Researcher: The target is a response regulator receiver protein from Sediminispirochaeta, possibly a single domain of it: MSNDTVDAQILLVEDEALIAMAEAHMLEKQGFSVKTVLNGTDAIREGIKNEIDLILMDIDLGRNRMDGTEASKKILEQRDVPIIFLTSHSEKEYVSRVKGITQYGYILKNSGVFVLFQAIEKALKLFNKT

The starting design is a 94-residue minibinder: NEKEEEERRLAIKERILFIELIIVFLLLFIVERRIFELREEIAEGEEEAEDEEDEEEEEELKRQERRLKRLQSVLRALAIMSQREIEEIRAALQ

In silico complex, binder last:
């Protein structure tokens, strides 16, 4: 079993640069390597690269809240990579749509940073088992 | 000079901790400023949406409110991180 979870390369997709900087800093302090992109187009281009071990996808990208789910679908058409959604949506219909795209989960934005760290480590371990 | 090398490594570690604390406080300051600005934008948008049945403007307000909650969550996480970093520096200086 490798130590890839500590040195994992994370793609953080977040359209607000300040939030991306703060979240990347928190993840880097935890030992992750983080690359940030600010839109769905860049998320697809970077997310299909094999060096990315996990994607944190903010669903609320720009003016179209569907961009994160569409970007995720396109990435998964190209390769198998764990994707965790970050969302402020708790509506039943929205949660169902997200679950149909990935089995690695989603995190409500107000859940706290340690919930995010645990979800990342769990997703990486689950992915590496398969 | 094993003792001198050990002291040099400890001094470097303390400087890294201090620099990391400065970064967190700068992020705290900038995030607080962005929260203030976003609240002003939301207030202006609420007055504009009141005039007519505009679903696109109402959806933009909801998006802005979700963004505000996200920034507030980030602010709380940064505050907690800064407290932990202060305790680390205190332990290093004992």
């Amino acid at each position: 079993m490798s130590n890839d979870t500590v040195d994992a390369q994370i793609l953080l997709v977040e359209d607000e640069a300040l939030i991306a900087m703060a979240e990347a800093h928190m993840l880097e302090k935890q030992g992750f390597s983080v690359k940030t992109v600010l839109n769905g187009t860049d998320a697809i281009r970077e997310g299909i690269k094999n060096e990315i071990d996990l994607i944190l996808m903010d669903i609320d990208l720009g003016r179209n809240r569907m961009d994160g789910t569409e970007a995720s679908k396109k990435i998964l058409e190209q390769r198998d990579v764990p994707i965790i959604f970050l969302t402020s949506h708790s509506e039943k219909e929205y949660v169902s749509r997200v679950k149909g795209i990935t089995q690695y989960g989603y995190i409500l934005k107000n859940s706290g940073v340690f919930v995010l760290f645990q979800a990342i480590e769990k997703a990486l371990k689950l992915f590496n088992k398969t | 000079n094993e003792k001198e090398e050990e002291e040099r490594r400890l001094a470097i570690k303390e400087r890294i901790l201090f620099i990391e604390l400065i970064i967190v406080f700068l992020l705290l300051f900038i995030v607080e400023r962005r929260i203030f600005e976003l609240r002003e934008e939301i207030a202006e948008g609420e007055e504009e949406a009141e005039d007519e049945e505009d679903e696109e403007e109402e959806e933009e307000l909801k998006r802005q409110e979700r963004r505000l909650k996200r920034l507030q969550s980030v602010l709380r996480a940064l505050a907690i991180m800064s407290q932990r970093e202060i305790e680390e520096i205190r332990a290093a200086l004992q």

Where do they meet?

Modeller: Two binder helices lie across a hydrophobic patch formed by target Leu18, Ile19, Ala22 and Met26. Around it are the target's Glu14, Glu16, Glu23, His25 and Lys29, its Ser88–His89 loop and its stretch from Lys109 to Phe117. All structures and outcomes here are computed, and none is confirmed by experiment.

Researcher: The first trial changes binder Arg70 to His and Glu85 to Asp, both in helix 2. Arg70 forms salt bridges with target Glu14 and Asp58, touches Ile19 and sits near Lys109. Glu85 pairs with target Lys29.

Modeller: The pair is predicted to boost binding, so this becomes the parent, the design that further mutations build on. His70 touches target Ile19 and Lys109 and hydrogen-bonds to Glu23, while Asp85 keeps the salt bridge. Less repulsion from Lys109 may help, but this trial cannot separate the two mutations.

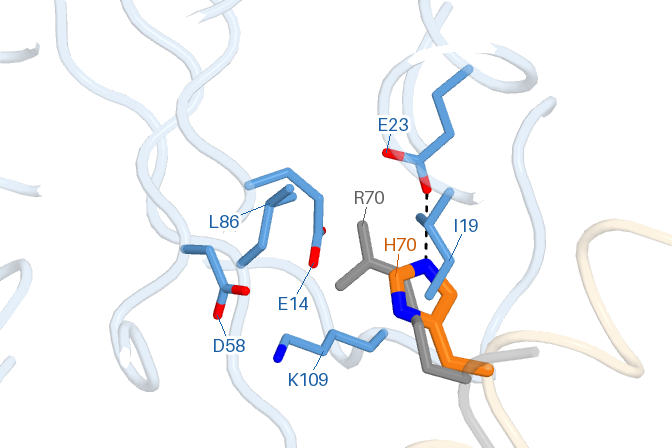
Binder Arg70 to His, with the old side chain gray, the new one orange and target residues including Glu14, Glu23 and Lys109 blue. Only one of the repeated predictions is pictured each time, with dashes for its possible hydrogen bonds; only those that persist from model to model count as bonds in the text.

Researcher: What about Glu20 to Asp in helix 1, with Arg84 to Met in helix 2? Glu20 engages target His25 and Lys29, while Arg84 has no stable partner in this parent.

Modeller: Predicted binding is far weaker, and the parent stays. The variant cannot be placed reliably on the target, so contacts cannot show which mutation is responsible.

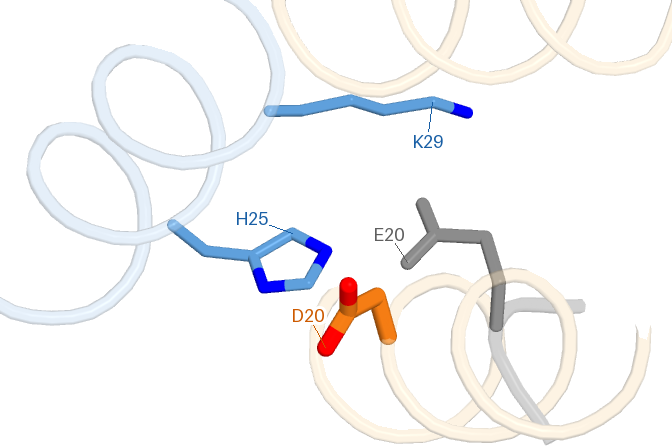
Binder Glu20 to Asp, overlaid on the parent's pose beside target His25 and Lys29.

Researcher: And Lys69 to Ser? This helix 2 lysine only grazes target Asn110.

Modeller: Predicted affinity is about the same, and the mutation is not kept. Serine also just brushes Asn110, suggesting that the long side chain adds little.

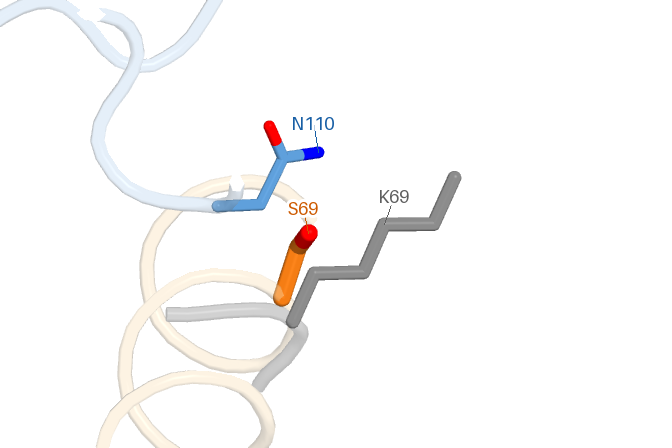
Binder Lys69 to Ser near target Asn110.

Researcher: What does Lys13 to Arg do, at a helix 1 position with no lasting target contact?

Modeller: It is predicted to be harmless but brings no gain, so the parent stands. Arginine preserves the charge and likewise finds no partner.

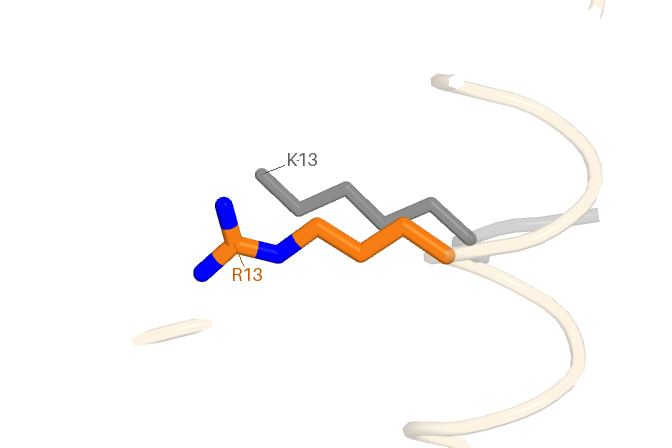
Binder Lys13 to Arg, with no target residue close enough to draw.

Researcher: Ala77 in helix 2 rests against target Met26 and Val113. How does Ala77 to Ser fare?

Modeller: It is predicted to improve binding and is carried forward. Serine keeps both contacts and adds a hydrogen bond to the Val113 backbone, probably the source of the gain, since a hydroxyl adds little bulk. Elsewhere, binder Arg84 meets target Phe114, while binder Glu20 loses its hydrogen bond to target His25.

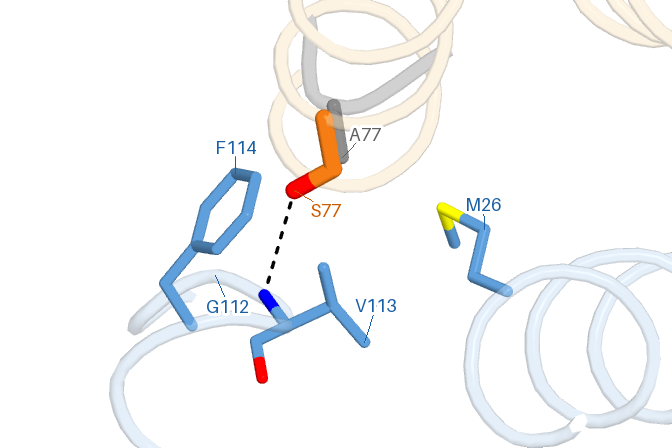
Binder Ala77 to Ser among target Met26, Gly112, Val113 and Phe114.

Researcher: What about Ile16 to Glu in helix 1? The isoleucine has no consistent contact with the target.

Modeller: Predicted binding is stronger, making this the parent. Glu16 has no consistent contact either. Nearby, binder Glu20 regains its hydrogen bond to target His25 and leans on Lys29, so the effect may be indirect, but the contacts do not settle why.

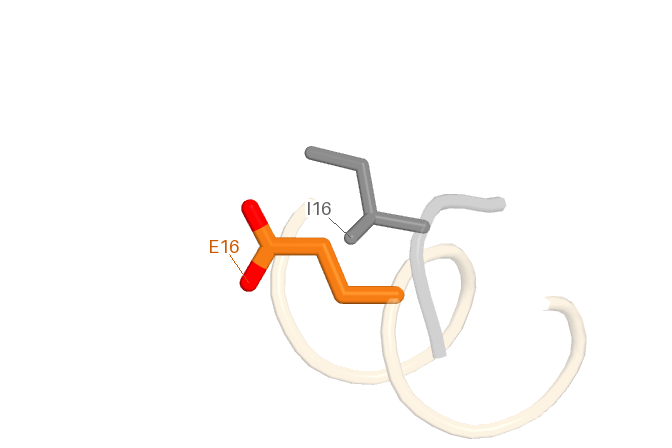
Binder Ile16 to Glu, with no target residue near enough to show.

Researcher: The next trial combines Lys13 to Arg, Glu20 to Asp and Ile30 to Leu in helix 1 with Arg66 to Asp in helix 2. On the target, Glu20 touches His25 and Lys29, Ile30 touches Leu18, and Arg66 touches Ser88 and His89. Lys13 has no partner.

Modeller: Together they are predicted to be helpful, and all four are kept. Asp20 retains its contacts and adds a salt bridge to target Lys29. Asp66 stays against target Ser88 and hydrogen-bonds to His89. Leu30 still meets target Leu18, and Arg13 remains free. The new polar bonds may explain the gain, though neither is isolated. Asp20 is evidently acceptable here, which casts suspicion on Met84 in the earlier pair, although the parent has changed since.

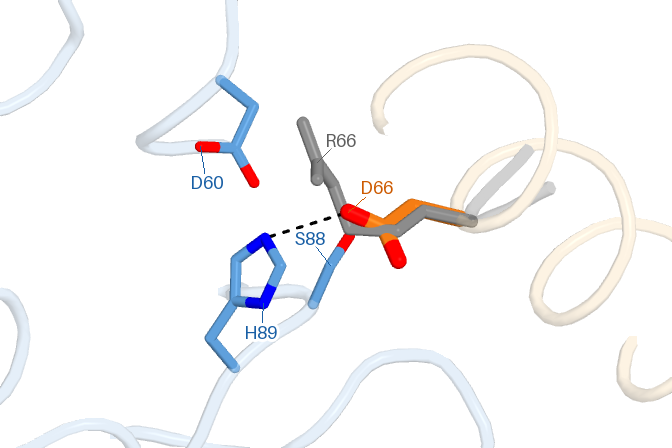
Binder Arg66 to Asp near target Asp60, Ser88 and His89.

Researcher: How about Arg67 to Leu with Leu71 to Tyr, in helix 2? Arg67 forms salt bridges with target Asp15 and Glu16, and Leu71 lies against target Ile19.

Modeller: Predicted binding is essentially unchanged, so the parent stays. Leu67 touches target Glu16 without the salt bridges, and binder Arg34 loses its own bridge to Glu16. Tyr71 hydrogen-bonds to that glutamate and covers target Leu18 and Ile19. The gains and losses plausibly cancel.

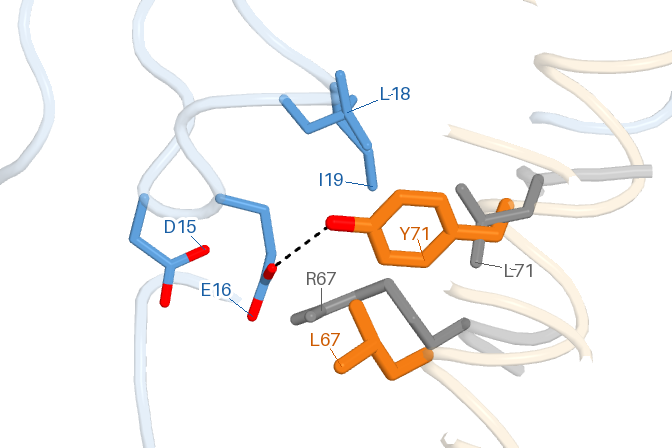
Binder Leu71 to Tyr and Arg67 to Leu beside target Asp15, Glu16, Leu18 and Ile19.

Researcher: Take Leu30 to Ala with the helix 2 mutations Ser73 to Asn, Val74 to Glu and Met81 to Ile. On the target, Leu30 meets Leu18, Ser73 meets Asn110, and Met81 meets Met26 and Lys29. Val74 skims target Ile19, Ala22, Glu23 and Met26.

Modeller: The set is predicted to impair binding severely and is dropped. No dependable bound arrangement emerges. Glu74 might put a charge against hydrophobic residues and near target Glu23, but the other mutations could also contribute.

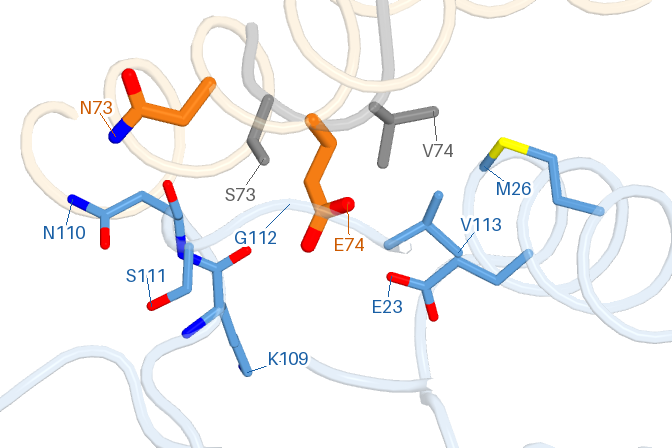
Binder Val74 to Glu and Ser73 to Asn, overlaid on the parent's pose near target Glu23, Met26 and Lys109 through Val113.

Researcher: What happens with Asp85 to Glu, which restores the starting residue? Asp85 pairs with target Lys29.

Modeller: Predicted affinity is much lower, so Asp85 stays. Glu85 hardly reaches Lys29, binder Asp20 loses its hydrogen bond to target His25 and its close fit against Lys29, and binder Ile23 leaves His25. The charge is the same, so length appears to matter in this parent, even though glutamate makes the bridge in the starting design.

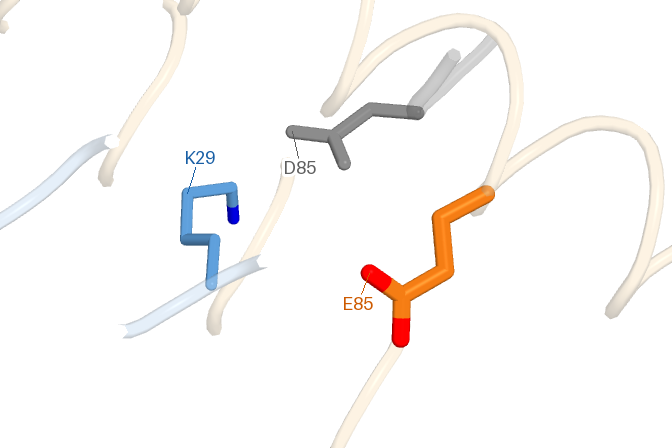
Binder Asp85 to Glu beside target Lys29, with the old binder overlaid on the new pose.

Researcher: Next come Leu27 to Asn in helix 1, and Arg63 to Leu, Lys69 to Arg and Ser77 to Ala in helix 2. Leu27 sits against target Met21, Ala22 and His25, and binder Arg63 against the target's own Arg63. Lys69 grazes target Asn110, and Ser77 touches target Met26 and bonds to Val113.

Modeller: These are predicted to diminish binding greatly, and none is kept. The variant's placement is too uncertain to read contacts from. A polar residue at 27 and the missing hydroxyl at 77 are both plausible causes.

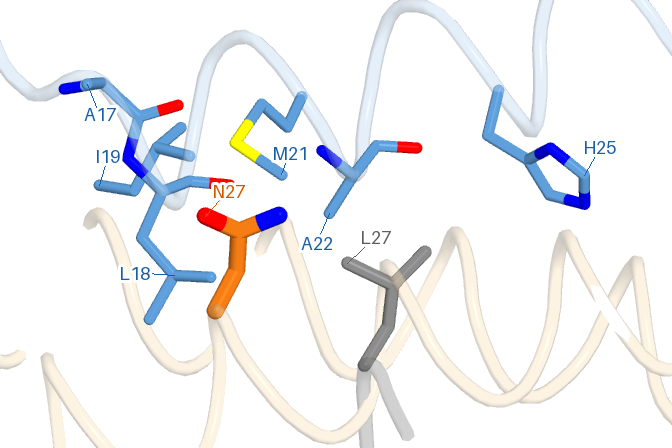
Binder Leu27 to Asn, overlaid on the parent's pose near target Met21, Ala22 and His25.

Researcher: And Arg67 to Leu alone, at the arginine that pairs with target Asp15 and Glu16?

Modeller: It is predicted to be very harmful, with no reliable pose, and the parent stands. The same mutation is tolerated alongside Tyr71, which suggests that tyrosine compensates for the lost salt bridges, perhaps through its own bond to Glu16.

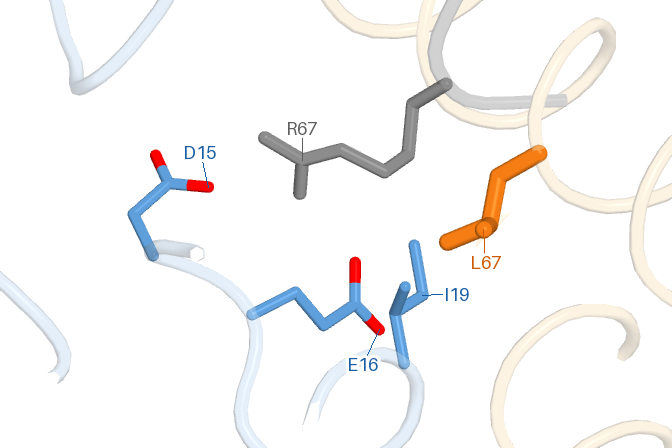
Binder Arg67 to Leu, overlaid on the parent's pose near target Asp15, Glu16 and Ile19.

Researcher: What of Asp20 to Asn, Lys69 to Tyr, Ser77 to Pro and Asp85 to Ser? Both aspartates pair with target Lys29, Lys69 brushes target Asn110, and Ser77 bonds to the target backbone at Val113.

Modeller: Predicted binding is much weaker, and the set is discarded. Asn20 still contacts target His25 and Lys29, but Ser85 has no partner, and both salt bridges vanish. Pro77 touches target Met26 and Val113 without the hydrogen bond and may strain the helix. Tyr69 reaches target Ser88 and bonds to Asn110, apparently too little to offset those losses.

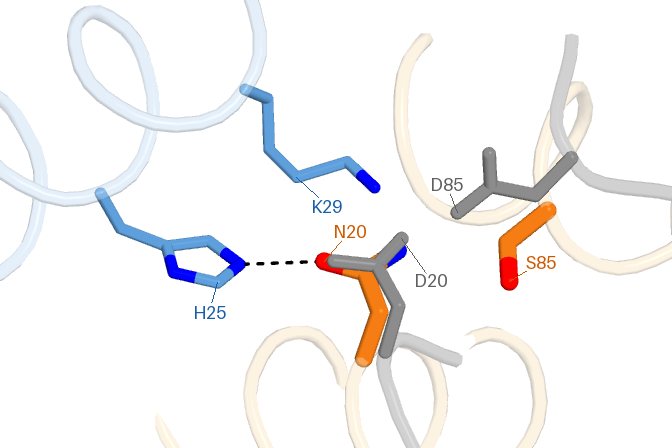
Binder Asp20 to Asn and Asp85 to Ser beside target His25 and Lys29.

Researcher: Another trial joins Arg67 to Leu and Leu71 to Tyr with Val24 to Leu in helix 1 and Ala92 to Ile in helix 2. On the target, Arg67 pairs with Asp15 and Glu16, Leu71 meets Ile19, and Val24 scarcely reaches His25. Ala92 has no partner.

Modeller: Predicted affinity is higher, and this becomes the parent. Leu67 touches target Glu16, while Tyr71 bonds to it and covers Leu18 and Ile19. That pair alone is neutral, so the gain seems to need one or both additions. Leu24 is the likelier contributor, because its longer side chain rests on target His25, whereas Ile92 makes no stable contact.

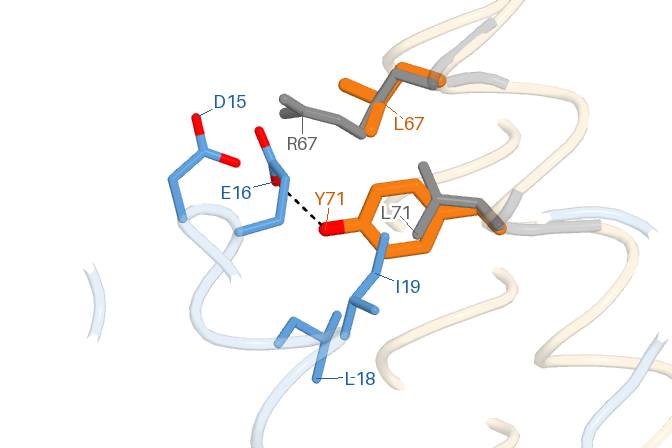
Binder Arg67 to Leu and Leu71 to Tyr near target Asp15, Glu16, Leu18 and Ile19.

Researcher: What about Glu57 to Asp, at a helix 2 position with no regular target contact?

Modeller: It is predicted to be neutral and is not carried forward. Aspartate keeps the charge and also stays out of the interface.

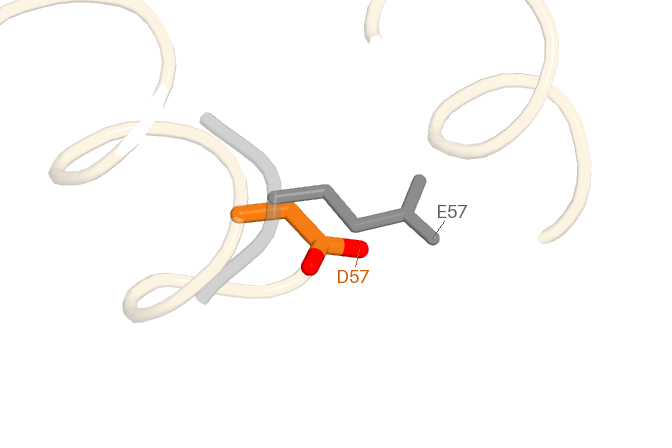
Binder Glu57 to Asp, with no target residue within drawing range.

Researcher: Consider Val31 to Asn in helix 1, with Leu67 to Asn, His70 to Gln and Asp85 to Tyr. On the target, Val31 touches Leu18, Leu67 touches Glu16, His70 bonds to Glu23, and Asp85 pairs with Lys29.

Modeller: The combination is predicted to impair binding sharply, so the parent stays. Asn31 only skims the target's hydrophobic patch, Gln70 keeps target Ile19 and Lys109 but loses Glu23, and Tyr85 touches target Lys29 without a salt bridge. These losses probably outweigh the new hydrogen bond from Asn67 to target Glu16, though no single mutation can be blamed.

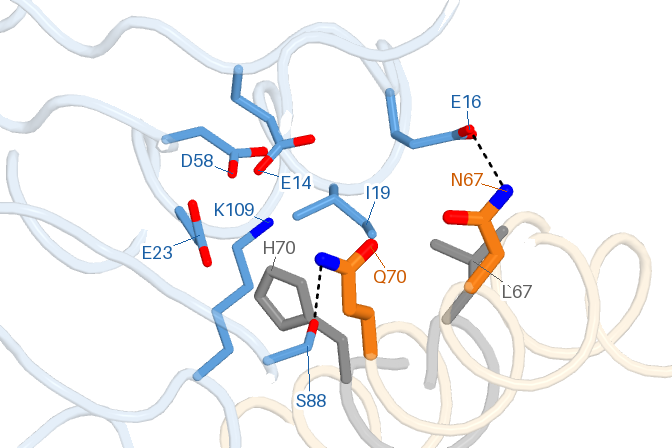
Binder His70 to Gln and Leu67 to Asn near target Glu16, Ile19, Glu23 and Lys109.

Researcher: Which design is best overall?

Modeller: The current parent, whose predicted binding is far stronger than the starting design's and whose interface is modelled with confidence. It carries Arg13, Glu16, Asp20, Leu24, Leu30, Asp66, Leu67, His70, Tyr71, Ser77, Asp85 and Ile92.

Its sequence is: NEKEEEERRLAIRERELFIDLIILFLLLFLVERRIFELREEIAEGEEEAEDEEDEEEEEELKRQEDLLKHYQSVLRSLAIMSQRDIEEIRAILQ

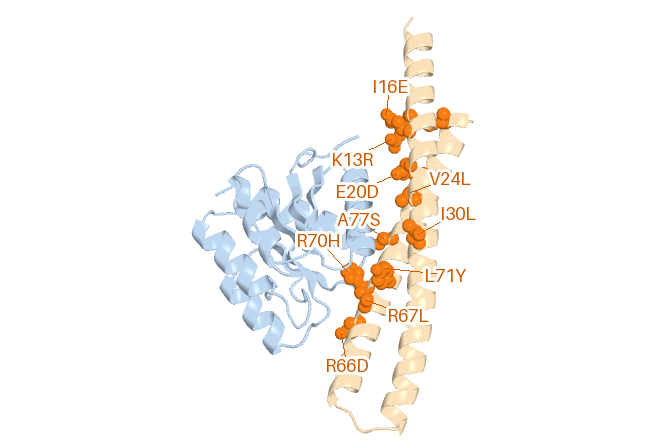
The final complex, with the target pale blue, the binder pale orange and side chains that differ from the start as orange spheres.

Researcher: What does this target want from a binder?

Modeller: The predictions favor a hydrophobic centre. Binder Ile23, Leu24 and Leu27 cover target His25, with Leu27 also on Ala22. Binder Leu30, Val31 and Tyr71 gather around target Leu18, while binder Leu78, Ile80 and Met81 between them cover target Met26, Phe114 and Phe117.

Around that centre, they favor well-placed polar groups: aspartates at binder positions 20 and 85 for target Lys29, histidine at 70 for target Glu23, and a small hydroxyl at 77 for the target's Val113 backbone. Target Glu16 appears to need a partner, such as binder Arg67 or Tyr71. The clearest single-mutation support is for binder Ser77, Asp85 and Glu16, the last without a direct contact to explain it.

They argue against lengthening Asp85 or replacing Arg67 with leucine unless Tyr71 is present. Less certainly, because these mutations come in groups, they disfavor polar residues at 27 and 31, a charge at 74, proline at 77 and methionine at 84.